# Minibinder mutants against Microbulbifer 5-hydroxyisourate hydrolase

A tyrosine, fourth from the end of the chain, marks the site considered here on 5-hydroxyisourate hydrolase from Microbulbifer. It shares the site with several leucines, histidines and arginines. Every structure and binding outcome below comes from computation, not experiment.

Target sequence: MHKAPITTHILDLHRGLPAAGVTVELHCAGLPLAIAETDSDGRIQQWGKDFELVPEHWSLVFQLQPWFEKYGGECFFPRATLEFMVVDRNRHHHVPLLLSQYGYTTYRGN

Starting 90-residue binder: GEVEVTFRNRDGREVTVRIPVNSKVRDPQERLARALKRFLDADREYQSDAQAIDLVRELFGVLDAAADDPEEAERIVALLVEELDEGLDN

The predicted pose of the binder on its target:
Amino acid sequence: MHKAPITTHILDLHRGLPAAGVTVELHCAGLPLAIAETDSDGRIQQWGKDFELVPEHWSLVFQLQPWFEKYGGECFFPRATLEFMVVDRNRHHHVPLLLSQYGYTTYRGN
Amino acid sequence: GEVEVTFRNRDGREVTVRIPVNSKVRDPQERLARALKRFLDADREYQSDAQAIDLVRELFGVLDAAADDPEEAERIVALLVEELDEGLDN
């Protein structure tokens, strides 16, 4: 299987479903690099362009408000930004978002 | 009783995190514990004990918050198990 160096997975814990159709931006060193939409399983595994990991601060910006309006009504978090440091550029970086109505959790996945 | 998550850390030593049993969600707790062990054992070279312990406690907290609705708890644990297993087959 061929996955991008950075992937994510959004879980809608309120509904018990993956969050499909969420727009997510990928930023490196504060600059937009790529944008994609989560698939039917709530995943982004490819960004539509190739890139290399560099030792920098990277961010995932989850555009939650448009998605929530379409599928679930209001969300307290209109967007979520997860900034993380890439140190080992040879390691795949999976950064999931476990989303509830009034809280979310992330951790460094596998 | 307690649910235990025992994993092997970076130094090759076993670490055990103990979570109080919640009778409303005991089976989901045991499923989550097994998935956490698989994830933490696979990722042991990359994480500290503190990171691993925090993750265990955080995810059991997510499950515990759903304990009053067993069907919701089952859906949540299934999603958490799938997420923790992400990439283990690669």

Each mutant is made from the parent, meaning the best design so far, and is compared with it. All mutations are in the binder.

## Helices 2 and 3

The first mutant has E to L at position 58, and its predicted affinity is lower than the parent's. In helix 2, E58 lies against target T105 and hydrogen-bonds to it. Leucine cannot make that side-chain bond, which may be why the mutant has no reliable placement on the target.

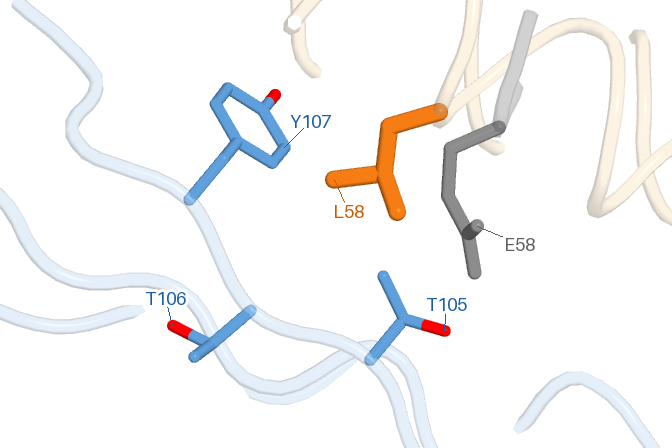
E to L at position 58 near target T105 and Y107, with the old side chain gray, the new one orange and target residues blue. In every panel, a dashed line is a polar contact in that particular model; the text follows the consensus of the predictions, so the two can differ.

With I to A at position 76 and E to Y at position 83, the interface is expected to weaken. In the parent's helix 3, I76 covers target L13, while E83 hydrogen-bonds to target H9 and H94 and rests on P96. The mutant's pose is uncertain, and either lost nonpolar contact or disturbed histidine bonds could be responsible.

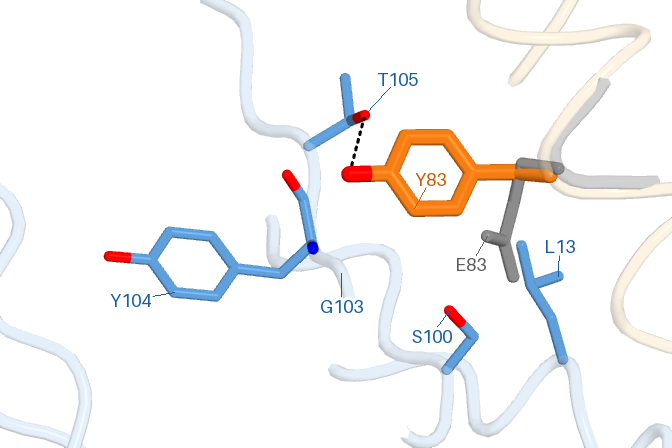
E to Y at position 83, with the old binder overlaid on the new pose near target L13, Y104 and T105.

Together, L to A at position 79 and L to F at position 84 make predicted binding worse. L79 fits against target L11, G16 and L17, and L84 meets target Y107. Alanine may leave a gap and phenylalanine may crowd the tyrosine, but the mutant has no dependable pose and the effects are not separated.

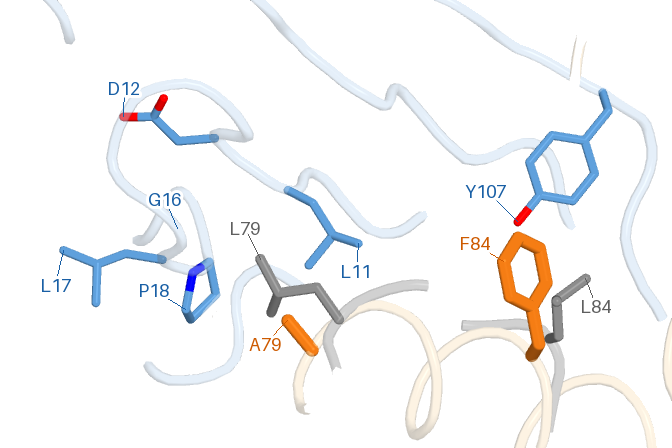
L to A at position 79 and L to F at position 84, with target L11, G16, L17 and Y107.

The mutant with E to V at position 58 and E to Q at position 82 has lower computed affinity than the parent. Its docking is unresolved. Valine cannot keep the hydrogen bond to target T105, and glutamine lacks the charge for E82's salt bridge to target R43, so either could contribute.

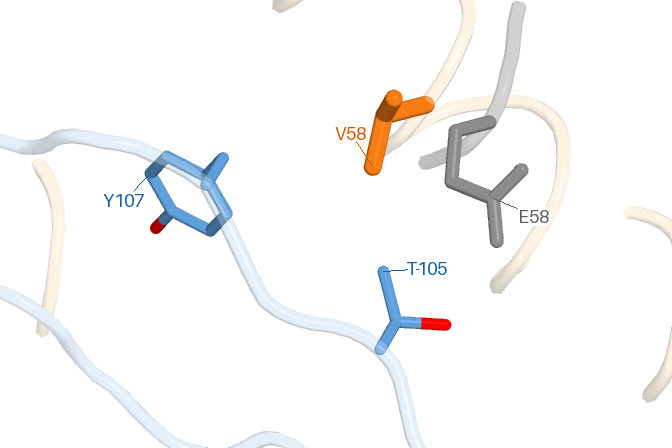
E to V at position 58, with target T105 and Y107.

Under E to N at position 58 and L to I at position 79, the modelled interface becomes weaker. Asparagine has less reach toward target T105, and isoleucine presents a different shape to target L11, G16 and L17. No clear pose emerges to show which matters.

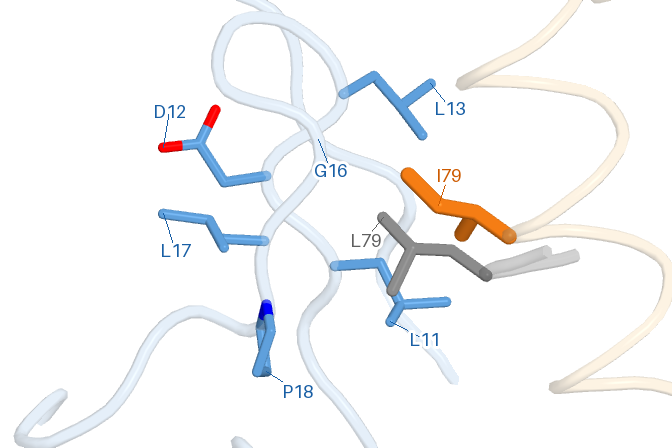
L to I at position 79, with target L11, G16, L17 and P18.

## Around the target's arginines

E to K at position 86 is predicted to make the binder hold the target less well. E86, in the loop after helix 3, forms salt bridges with target K3 and R43 and touches H94. The mutant cannot be placed with confidence, plausibly because lysine turns attraction to those positive side chains into repulsion.

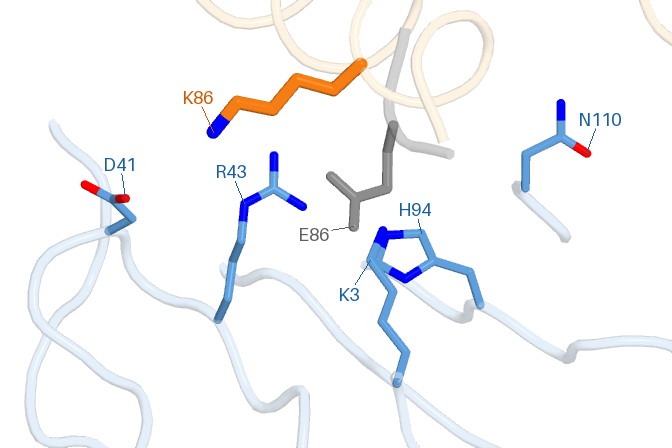
E to K at position 86, with target K3, R43 and H94.

For Y to N at position 46, predicted affinity is about the same, and the parent stays. Y46 in helix 1 lies against target R91 and R108, with a backbone hydrogen bond to R108. Asparagine keeps these contacts and adds a hydrogen bond to R91, suggesting that the ring is dispensable in this parent.

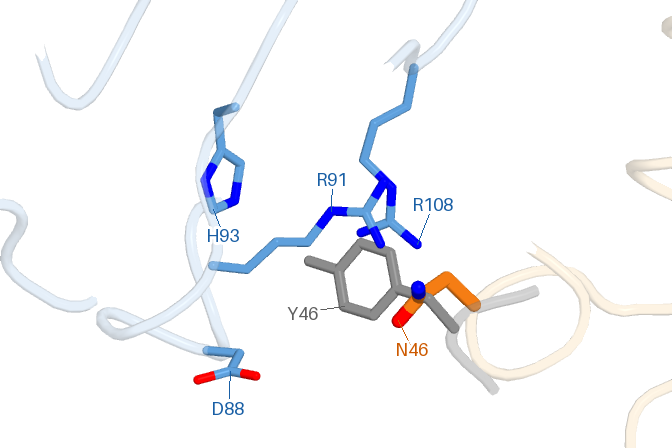
Y to N at position 46, with target R91 and R108.

With E to N at position 82 and E to Y at position 83, a weaker interface is predicted. The parent's glutamates engage target R43, H9 and H94, whereas the mutant's placement is doubtful. Removing both negative charges probably suits this polar patch poorly, though neither mutation is tested alone.

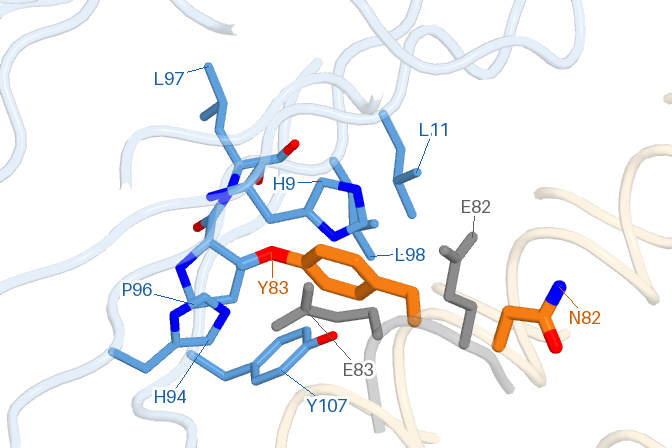
E to N at position 82 and E to Y at position 83, with target H9, H94 and P96.

Combining Q to D at position 47 with I to F at position 76 worsens computed binding. Loop residue Q47 only grazes target R108, while I76 sits on target L13. A phenyl ring may be too bulky there, but the pose is unreliable and the aspartate could also contribute.

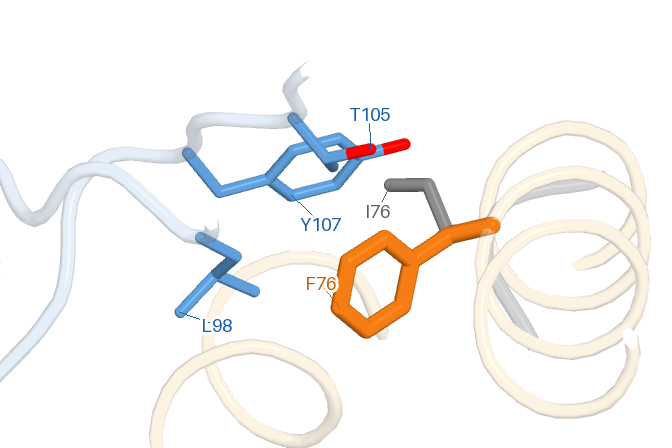
I to F at position 76, with the old binder overlaid on the new pose near target L98, T105 and Y107.

The mutant with D to N at position 43 has far higher predicted affinity and becomes the parent. In helix 1, D43 forms a salt bridge with target R91, whereas N43 hydrogen-bonds to the target's last residue, N110. Binder E45 takes over the R91 salt bridge, Y46 gains a hydrogen bond to R91, and E83 settles against target H9. In exchange, binder F39 leaves N110, and Y46 loses its packing against R91 and its backbone bond to target R108. A neutral amide may sit more comfortably than an acid near the target's terminal carboxylate.

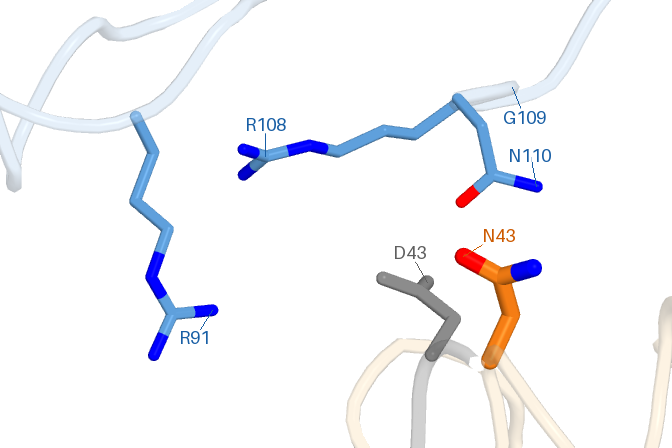
D to N at position 43, with target R91, R108, G109 and N110.

## The helices facing the target's strands and loops

Under T in place of E, that is, E to T at position 58, the interface is expected to become far weaker. In this parent E58 only brushes target T105, yet the mutant has no trustworthy pose. The contacts do not explain so large a loss.

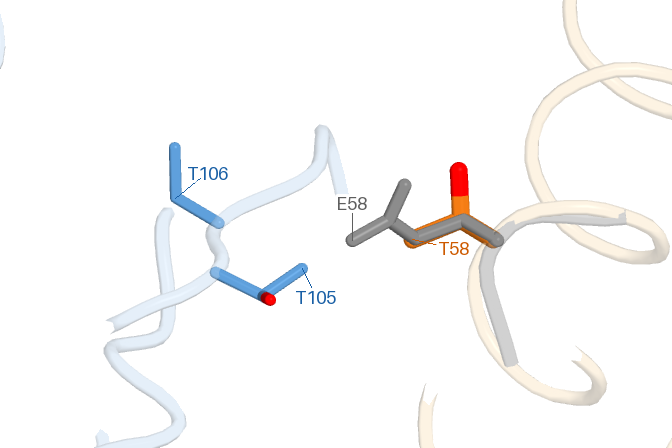
E to T at position 58, with the old binder overlaid on the new pose near target T105 and T106.

L to F at position 79 with E to D at position 83 makes predicted binding far worse. Phenylalanine may overfill the space by target L11, G16 and L17. Aspartate keeps the charge but is a carbon shorter, and may fall short of target H9 and H94. The docking is uncertain, and neither mutation can be singled out.

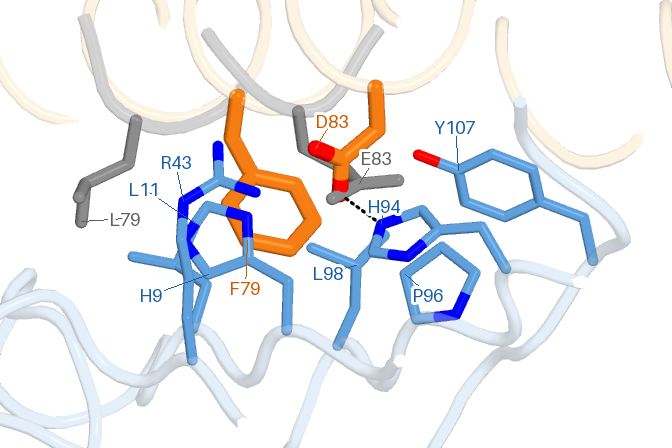
L to F at position 79 and E to D at position 83, with target H9, L11, H94 and P96.

For E to L at position 72, computed affinity is far higher, and the mutation is carried forward. E72 in helix 3 makes only glancing contact with target L13 and H14, whereas L72 lies against target R15. Further along the helix, L80 gains contact with target L98, and E83 with target L11. Arginine has a nonpolar stem below its charged tip, so leucine may use that surface and help seat the whole helix.

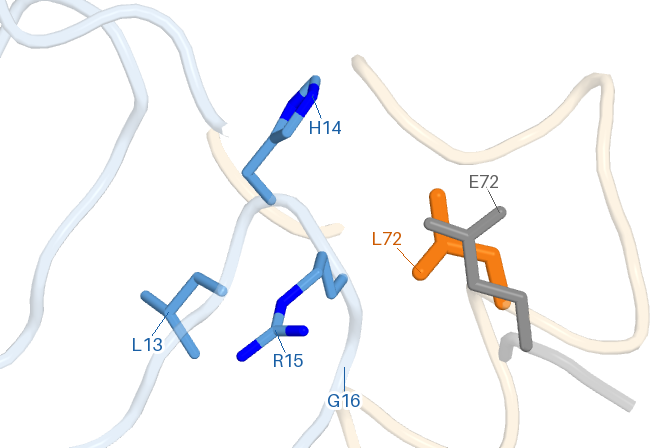
E to L at position 72, with target L13, H14 and R15.

## The target's C-terminus

With N to D at position 43, the modelled interface weakens. This reversal trades the hydrogen bond to target N110 for the earlier salt bridge to R91. Binder E83 also loses its packing against target L11, and E86 against target H94. The amide is thus preferred in both backgrounds, suggesting that a salt bridge can be worth less than a well-placed neutral bond.

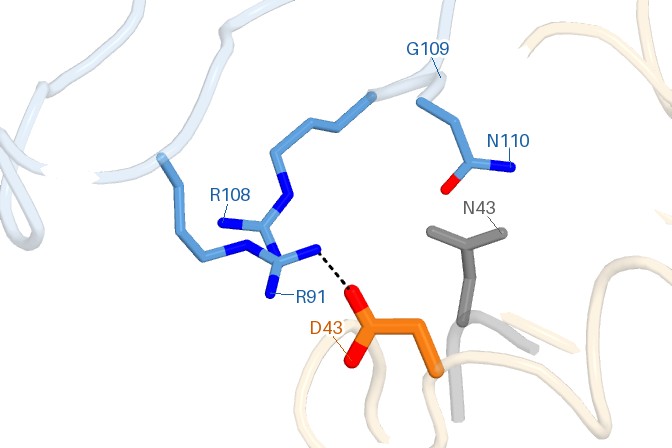
N to D at position 43, with target R91 and N110.

L to T at position 88 is predicted to make binding worse. L88, in the binder's final loop, rests on target N110, while threonine finds no lasting contact. Binder E86 also loses its backbone hydrogen bond to N110 and its packing against target H94, so the leucine probably helps hold this loop in place.

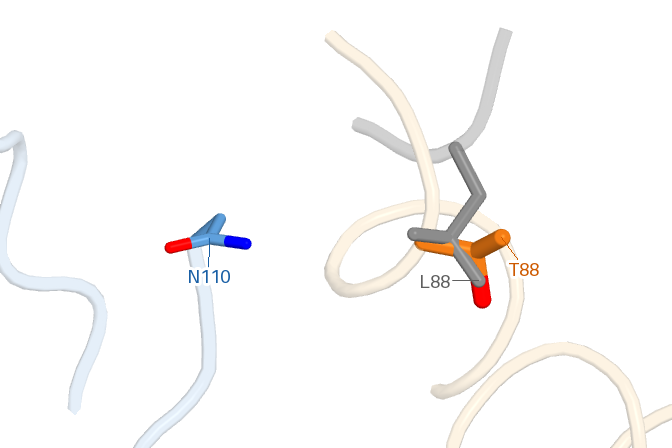
L to T at position 88, with target N110.

## Helix 2 and the target's leucines

The mutant with L to H at position 59 and V to I at position 62 has higher predicted affinity, and both mutations are kept. L59 scarcely reaches target L98, whereas H59 lies against both L98 and Y107. I62 keeps valine's contact with target L13 and extends to L98. Both seem to fill space around that leucine, and their separate shares are unknown.

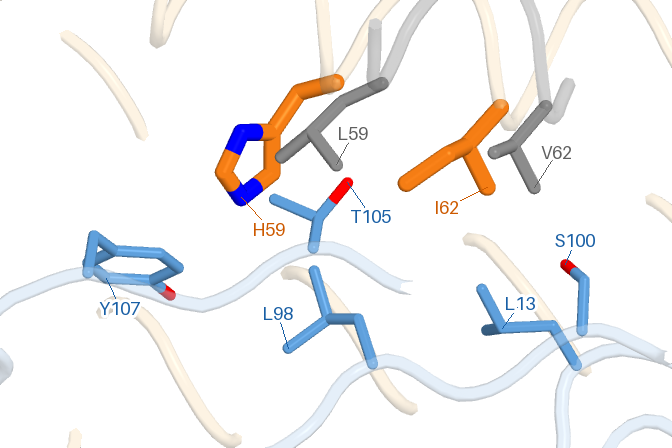
L to H at position 59 and V to I at position 62, with target L13, L98 and Y107.

## The whole interface

The best design overall is this last mutant, with predicted binding far better than the start's. It carries D to N at position 43, L to H at position 59, V to I at position 62 and E to L at position 72.

Final sequence: GEVEVTFRNRDGREVTVRIPVNSKVRDPQERLARALKRFLDANREYQSDAQAIDLVREHFGILDAAADDPELAERIVALLVEELDEGLDN

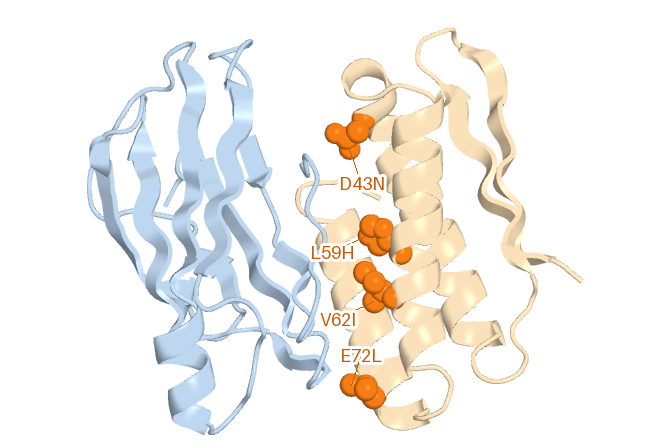
The final complex, with the target pale blue, the binder pale orange and side chains that differ from the start as orange spheres.

The predictions favor a nonpolar face on helix 3, with L72 on target R15, I76 on target L13, L79 on target L11 and G16 to P18, and L80 on target L98. Helix 2 extends it, with L55, H59 and I62 together covering target Y107, L98 and L13.

Beside that face, they favor glutamates: E82 and E86 for target R43, with E86 also reaching K3, and E83 for target H9 and H94. At target N110 they prefer a neutral amide at binder position 43 and a leucine at 88, leaving binder E45 to pair with target R91. Position 46 tolerates asparagine, at least in the starting design.

They argue against an acid at 43, lysine at 86, threonine at 88 and replacing E58, despite its slight contact. Changing size or shape at 76, 79, 83 or 84, or removing the charge at 82, also looks unfavorable, although that evidence comes only from paired mutations.